# Side-chain replacements in a minibinder against an ArsR-type domain

The target is a bacterial protein containing an ArsR-type helix-turn-helix domain, and the binder is a helical miniprotein of 64 residues.

Target sequence: MIPNEKLLESLSRLFGLLRDTNRLKILFAIGKDKKSVSEIMNETSLPQTLVSFHLRPLRESGILTTERKGAFIYYSLSEPNLIDLLLSLCGVSPRDSIKEKVTFVCPPMPFMRRWMKGGD

Starting binder: DEEFEKEVLGNALYDYLDEGKSKEEVFDEYEEILREEGVSDERIEVLLEELASAIEAIEELINQ

Predicted complex (target, then binder):
Amino acid sequence: MIPNEKLLESLSRLFGLLRDTNRLKILFAIGKDKKSVSEIMNETSLPQTLVSFHLRPLRESGILTTERKGAFIYYSLSEPNLIDLLLSLCGVSPRDSIKEKVTFVCPPMPFMRRWMKGGD
Amino acid sequence: DEEFEKEVLGNALYDYLDEGKSKEEVFDEYEEILREEGVSDERIEVLLEELASAIEAIEELINQ
């Protein structure tokens, strides 16, 4: 059965937010933990401006929540199970040539399928 | 030390971008935090330049 239109629009908005490769890197770097900006930078190898730029829409949308502890702001997923869903999607990604591996983002699946590269 | 400076810069960017503080407020608070932690005046000036550059870069990304 087809979900109602409000659910479809919400899901569409979620995928729009997630289709950026750098945002996906950040989400997987946080995982089910709490991570500060420097921890996210270290795990993603992204510069601070790009990390801060992408963290904002993720927090505004409610995908991430924040906790301030002194000089640190810690980011965590509002719904940690999102990581499990994203990992499951890696198994059904569009077929791709197997060349450059994203070793810290996606676990091996029985069928390595092409997944969205660059997300545009 | 260097990770601390990155965290304080991240906090400044968060305050500007997410909480809507003015640039003036953010620069003043960022400088004060660094002084309280014993960061030298020379290093503070470098870090304030980095904050200014980061804000400009992010604003360009937003406005594209």

The site combines helical residues of the target, including Ser38, Thr49, Phe53 and Arg59, with a strand-and-loop region running from Thr66 to Tyr75. Helix 1 of the starting binder supplies most of the contacts, while helix 3 rests against the target's Thr49 and Phe53.

All structures and binding effects described here are computed, not measured. Each round modifies the reference, meaning the best design so far, and is compared with it. Replacements are carried forward only when they improve on it.

## Round 1: Leu13→Ser and Leu17→Lys

The predicted effect of Leu13→Ser with Leu17→Lys is negative. In helix 1 of the reference, Leu13 lies against the target's Ser52, and the Leu17 backbone hydrogen-bonds to its Arg56. The variant cannot be placed reliably, so loss of nonpolar surface is only a possible explanation.

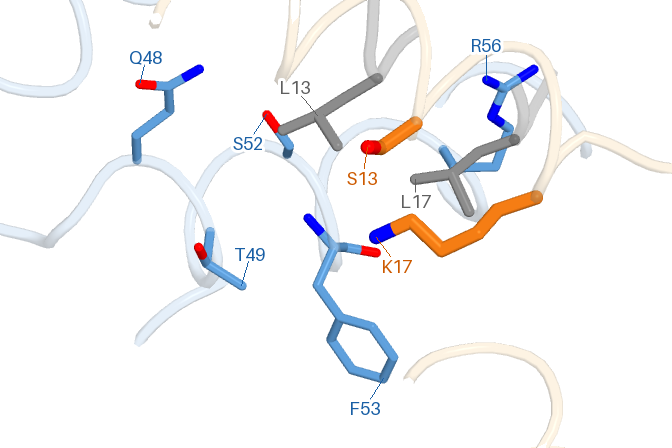
Leu13→Ser and Leu17→Lys near target Ser52 and Arg56, with old side chains gray, new ones orange and target residues blue. Dashes in these pictures mark polar contacts in a single prediction; some don't hold up in repeat predictions, and the text doesn't count them.

## Round 2: Glu3→Asp and Glu7→Leu

Together, Glu3→Asp and Glu7→Leu rank worse. Early in helix 1, Glu3 hydrogen-bonds to target Asn42, and Glu7 to target Ser36, Ser38 and the backbone of Val37 and Ser38. A leucine side chain cannot form such bonds, a plausible cause, although no dependable model of the new complex emerges.

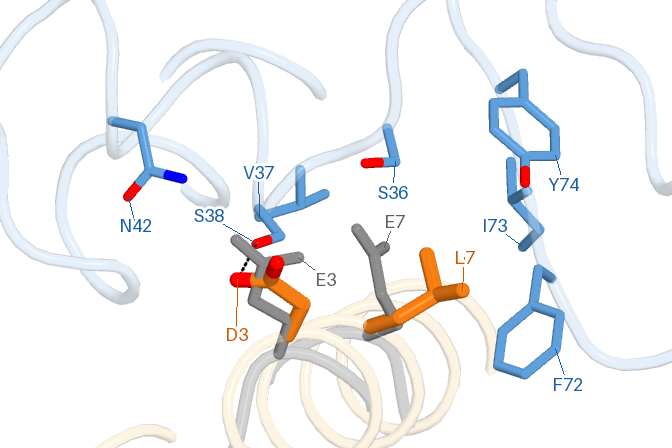
Glu3→Asp and Glu7→Leu beside target Ser36, Val37, Ser38 and Asn42.

## Round 3: Glu7→Phe and Ile62→Trp

The calculation disfavors Glu7→Phe with Ile62→Trp. Phenylalanine removes the carboxylate that engages the target's serines, while tryptophan adds bulk where Ile62, in helix 3, meets target Phe53. The binding arrangement becomes uncertain, and either replacement could be responsible.

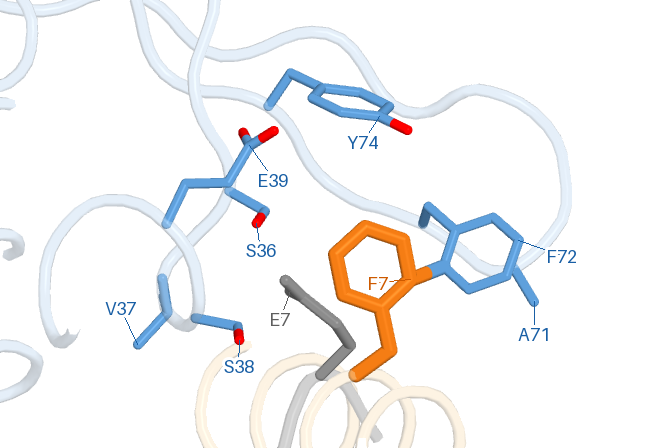
Glu7→Phe with target Ser36, Ser38 and Phe72.

## Round 4: Ile58→Trp

Ile58→Trp is predicted to be damaging. The isoleucine, in helix 3, sits against target Thr49 and Phe53. The much larger indole may not fit there, but the variant yields no trustworthy pose in which to check this.

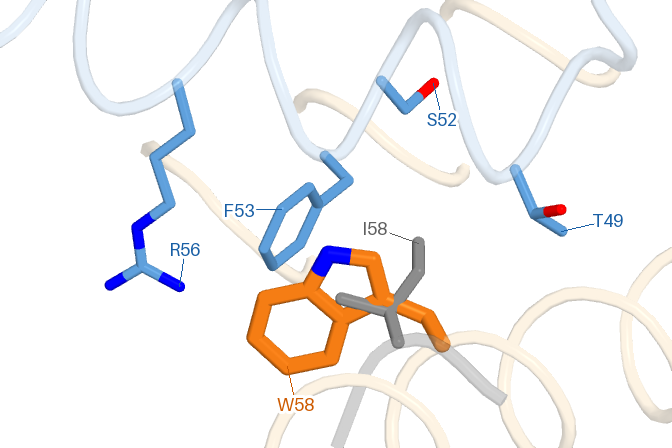
Ile58→Trp near target Thr49 and Phe53.

## Round 5: Leu9→Lys and Leu17→Lys

Leu9→Lys and Leu17→Lys are jointly predicted to destabilize the complex. In the reference, Leu9 touches target Gln48 and Leu17 adjoins target Arg56. Added positive charge may be unwelcome near that arginine, though the new contacts cannot be assigned with confidence.

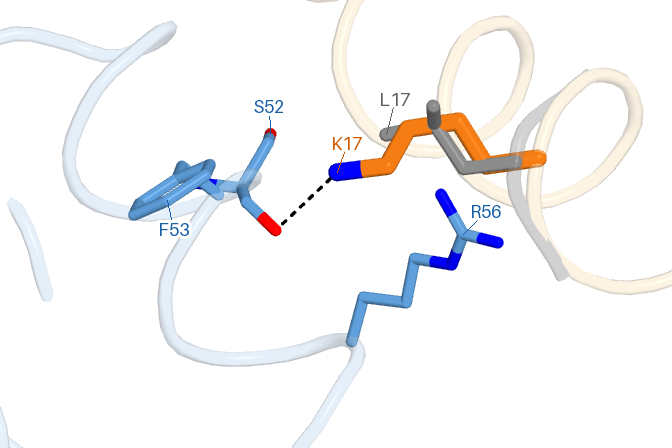
Leu17→Lys beside target Ser52, Phe53 and Arg56.

## Round 6: Glu7→Asn

Glu7→Asn ranks better and gives a new reference. Asparagine keeps the hydrogen bonds to target Ser36, Ser38 and the Val37 and Ser38 backbone, and still touches target Phe72, although it no longer packs against the serines. This polar patch apparently does not require a charge, and a shorter side chain may reach it with less loss of flexibility.

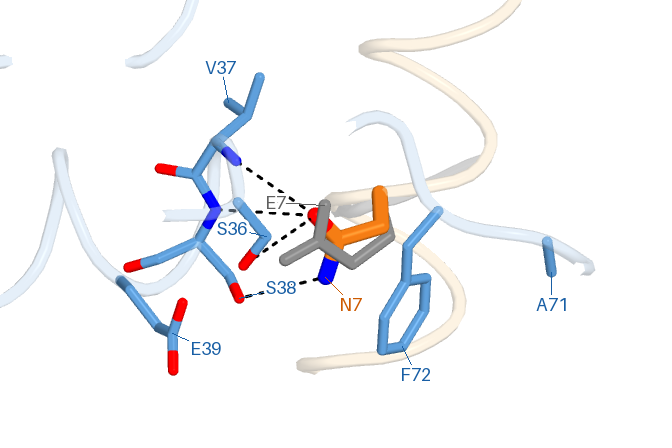
Glu7→Asn among target Ser36, Val37, Ser38 and Phe72.

## Round 7: Leu17→Glu

For Leu17→Glu, the predicted effect is negative. Glutamate preserves the backbone hydrogen bond and packing with target Arg56, and adds a salt bridge to target Arg59. However, the binder's Asp18 now lies close to the target's Glu60, so repulsion may offset the gain. In helix 3, Ala57 gains contact with target Thr49 while Ile58 loses target Phe53.

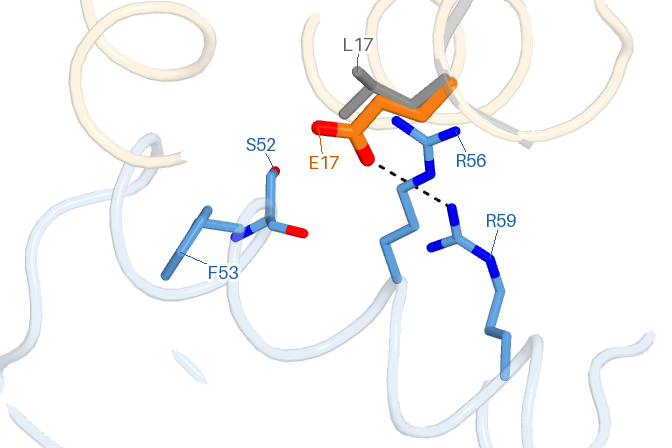
Leu17→Glu with target Arg56 and Arg59.

## Round 8: Glu3→Asn and Asn7→Asp

The calculation strongly favors Glu3→Asn with Asn7→Asp, and both enter the reference. Asn3 settles against target Ser38, which Glu3 only grazes. Asp7 retains the hydrogen bonds of Asn7 and also packs against that serine. A short carboxylate is well suited to accepting bonds from hydroxyls and backbone amides, which may explain the gain, but the two contributions are not separated.

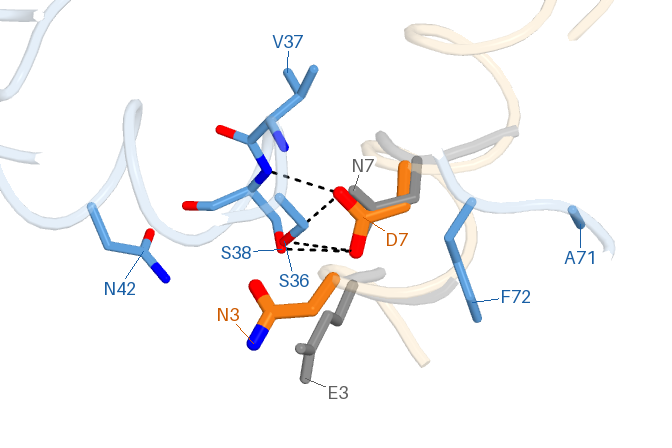
Glu3→Asn and Asn7→Asp near target Ser36, Val37, Ser38 and Asn42.

## Round 9: Leu13→Val

Leu13→Val is predicted to destabilize the complex. Valine scarcely reaches target Ser52, against which leucine rests, and the binder's Lys6 loses its backbone hydrogen bond to target Gln48. Both the shorter reach and the lower helix propensity of valine may contribute.

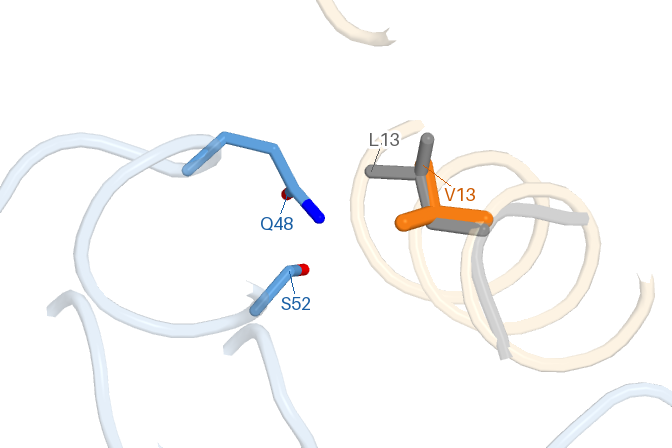
Leu13→Val beside target Gln48 and Ser52.

## Round 10: Asp18→Tyr

With Asp18→Tyr, the design ranks far worse. Tyrosine hydrogen-bonds to target Arg59 and lies against it and target Glu60, but cannot reproduce the aspartate's salt bridge. The binder's Tyr14 also loses contact with that arginine. The charge pair therefore seems important for securing this end of helix 1.

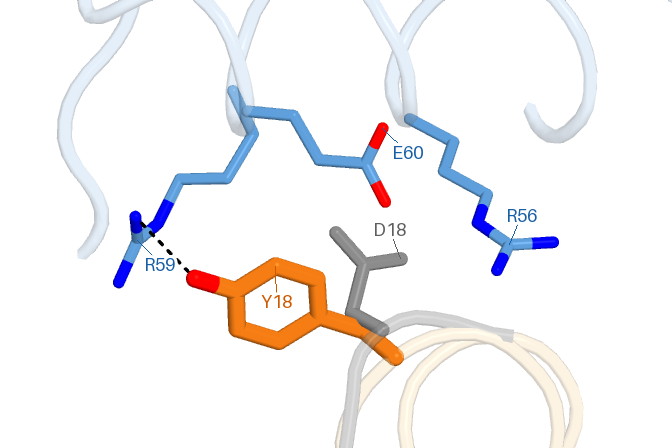
Asp18→Tyr with target Arg56, Arg59 and Glu60.

## Round 11: Asn11→Gly and Ile33→Trp

Asn11→Gly with Ile33→Trp is predicted to be advantageous, and both are kept. Glycine gives up a hydrogen bond to the backbone of target Ala71 and most of the packing there. In helix 2, Trp33 covers target Gly70 as well as the Ala71 that isoleucine touches, and binder Val8 gains contact with target Phe72. The target's loop may sit more snugly, although neither replacement can be credited alone.

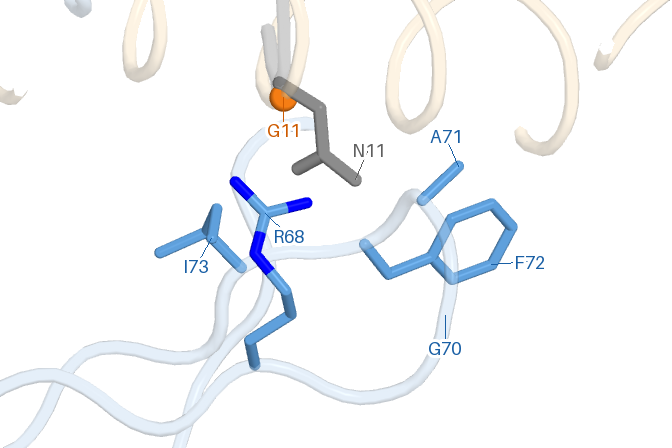
Asn11→Gly facing target Arg68, Ala71 and Ile73.

## Round 12: Leu13→Phe and Asp15→Glu

The pair Leu13→Phe and Asp15→Glu is disfavored by the calculation. Position 13 still meets target Ser52, and position 15 keeps its salt bridge with target Arg68. Binder Glu19 even gains a salt bridge to that arginine, so the contacts do not explain the result.

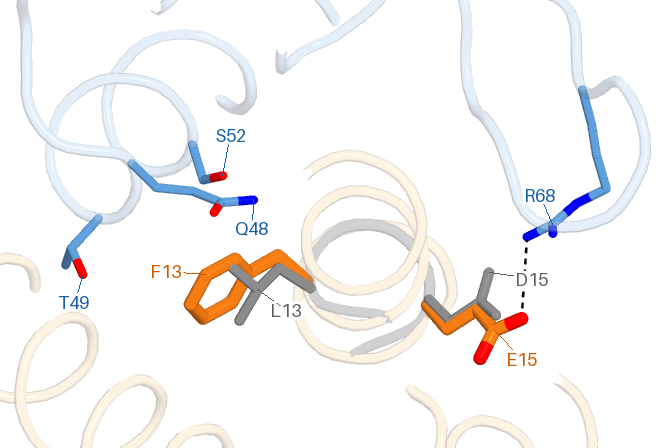
Leu13→Phe and Asp15→Glu with target Ser52 and Arg68.

## Round 13: Gly11→Glu and Leu17→Gln

Gly11→Glu with Leu17→Gln has a strongly negative predicted effect. Gly11 lies just within reach of target Arg68, Ala71 and Ile73, where glutamate might be crowded, and glutamine puts a polar group beside target Arg56. Without a reliable structure for the variant, the cause remains open.

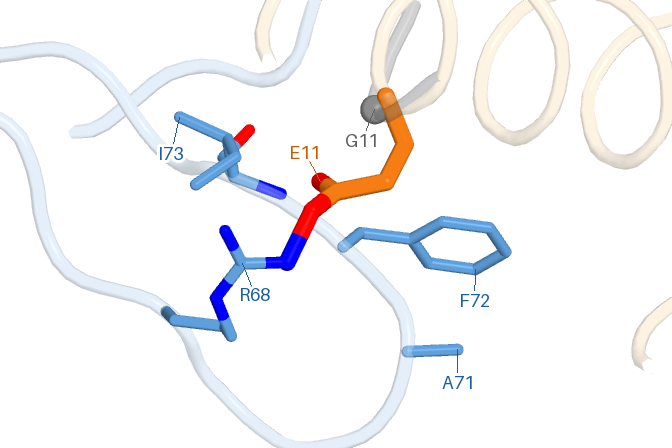
Gly11→Glu near target Arg68, Ala71, Phe72 and Ile73.

## Round 14: Ala57→Phe and Leu61→Lys

Ala57→Phe and Leu61→Lys are predicted to be tolerated, ranking about level with the reference, which stays. In helix 3, Phe57 touches target Thr49 as alanine does. Lys61 keeps contact with target Phe53 and adds target Leu50, presumably through its aliphatic stem. Meanwhile, binder Asn3 loses a hydrogen bond to target Asn42.

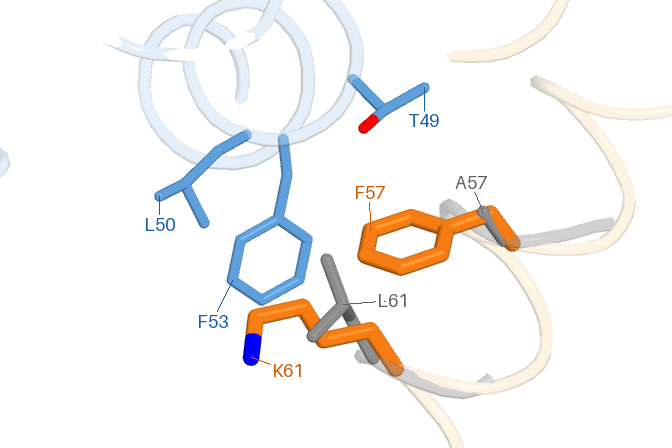
Ala57→Phe and Leu61→Lys beside target Thr49, Leu50 and Phe53.

## Round 15: Asn3→Met and Asp7→Glu

Combining Asn3→Met with Asp7→Glu is predicted to be damaging. Methionine forfeits the hydrogen bond to target Asn42 and only brushes target Ser38. Glu7 has the same partners as Asp7, but binder Lys6 and Val8 lose their packing against target Ser38 and Phe72, respectively. The longer side chains may hold helix 1 slightly off the surface.

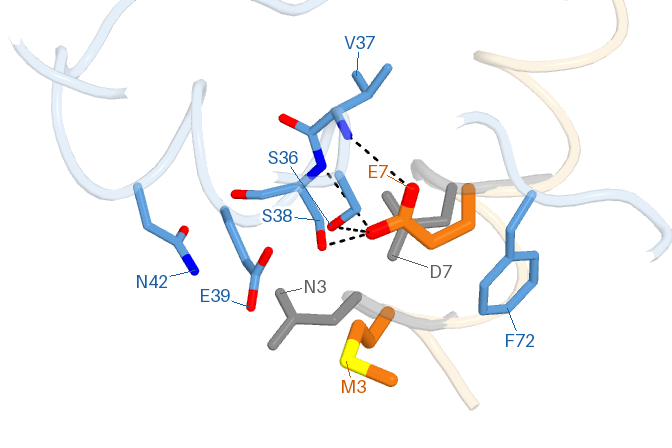
Asn3→Met and Asp7→Glu with target Ser36, Ser38, Asn42 and Phe72.

## Round 16: Ala57→Glu and Leu61→Met

Ala57→Glu and Leu61→Met are predicted to stabilize the complex, and both join the reference. Glu57 adds a hydrogen bond to the existing contact with target Thr49. Where leucine meets only target Phe53, the flexible methionine also reaches target Thr49 and Leu50. Either or both may improve the fit to this partly polar, partly hydrophobic surface.

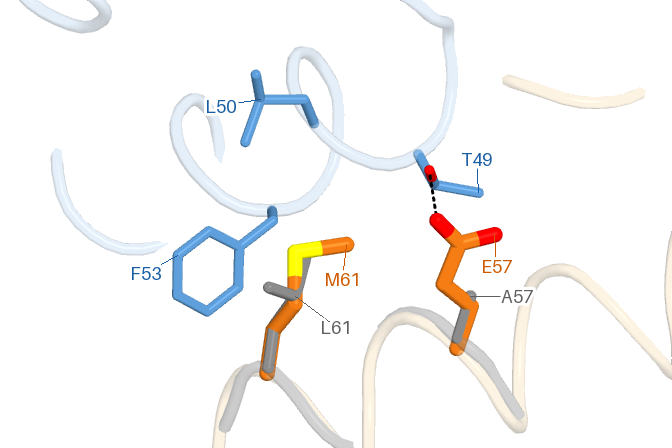
Ala57→Glu and Leu61→Met near target Thr49, Leu50 and Phe53.

## Round 17: Leu9→Tyr and Glu57→Lys

The calculation strongly disfavors Leu9→Tyr with Glu57→Lys. Tyr9 rests against target Gln48 as leucine does, whereas Lys57 loses the hydrogen bond and nearly all contact with target Thr49. This points toward position 57, although a cost from the bulkier tyrosine cannot be excluded.

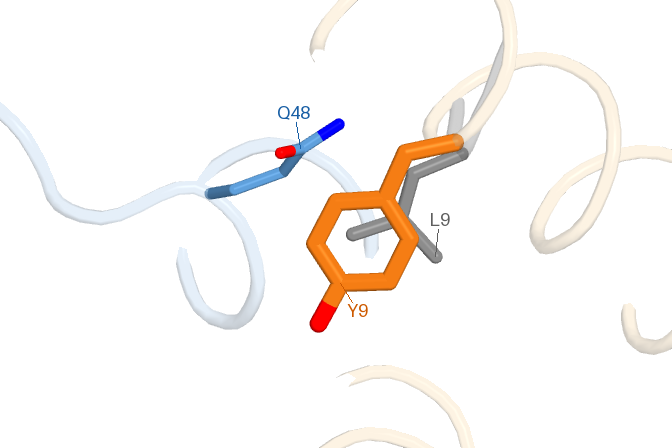
Leu9→Tyr beside target Gln48.

## Round 18: Ile58→Leu and Glu60→Lys

The predicted effect of Ile58→Leu with Glu60→Lys is roughly neutral, leaving the reference unchanged. Leucine, an isomer of isoleucine, maintains the packing against target Thr49 and Phe53. Binder position 60 has no persistent partner on the target with either side chain, which probably explains why its charge can be reversed.

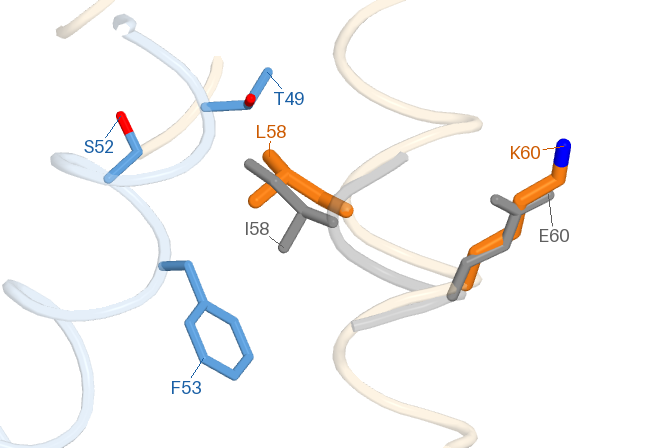
Binder Ile58→Leu and Glu60→Lys with target Thr49, Ser52 and Phe53.

## Round 19: Leu17→Gln and Ala54→Thr

The design carrying Leu17→Gln and Ala54→Thr ranks worse. Gln17 keeps the backbone hydrogen bond to target Arg56 and packs against it, while Thr54 makes fuller contact with target Thr49 than alanine does. However, binder Ile58 and Met61 both lose that threonine, and Met61 also loses target Leu50. The new contact may displace more useful packing along helix 3.

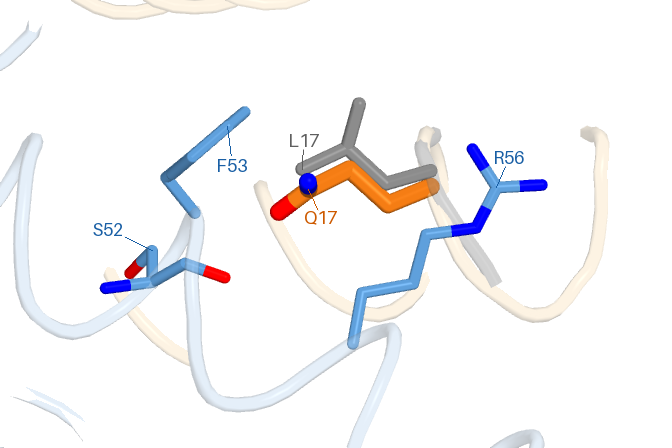
Leu17→Gln near target Ser52, Phe53 and Arg56, with the old binder superimposed on the new pose.

## The resulting design

The best design is that of round 16, which ranks far better than the start and has a confidently predicted interface. It carries Glu3→Asn, Glu7→Asp, Asn11→Gly, Ile33→Trp, Ala57→Glu and Leu61→Met.

Final binder: DENFEKDVLGGALYDYLDEGKSKEEVFDEYEEWLREEGVSDERIEVLLEELASAIEEIEEMINQ

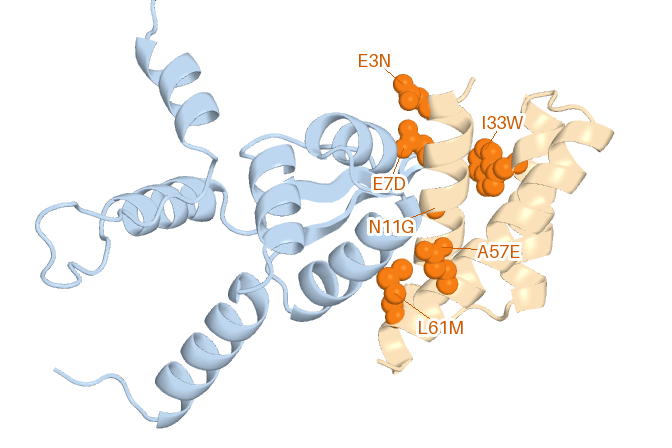
The whole final complex, with the target pale blue, the binder pale orange and side chains that differ from the start as orange spheres.

## What the predictions favor against this target

Helix 1 carries most of the interface. The predictions favor a short hydrogen-bond acceptor at binder position 7, facing target Ser36 to Ser38, with Asp7 alongside Asn3 the best combination tried. They also favor Asp18, paired with target Arg59, over tyrosine. The binder's Asp15 pairs with target Arg68, while its Lys6 and Tyr14 make further contacts whose importance is untested.

Near target Gly70 and Ala71, the preferred pairing is a minimal Gly11 with a large aromatic Trp33. On helix 3, the calculation favors hydrogen-bonding Glu57 together with flexible Met61, and medium-sized aliphatic residues at 58 and 62, covering target Thr49, Leu50 and Phe53.

The predictions argue against hydrophobic residues at binder position 7, glutamate at 11 and lysine at 57, each tested only alongside another replacement, and against tryptophan at 58. Leucines 9, 13 and 17 are best retained, since every variant that replaces one ranks worse, even when it gains a salt bridge.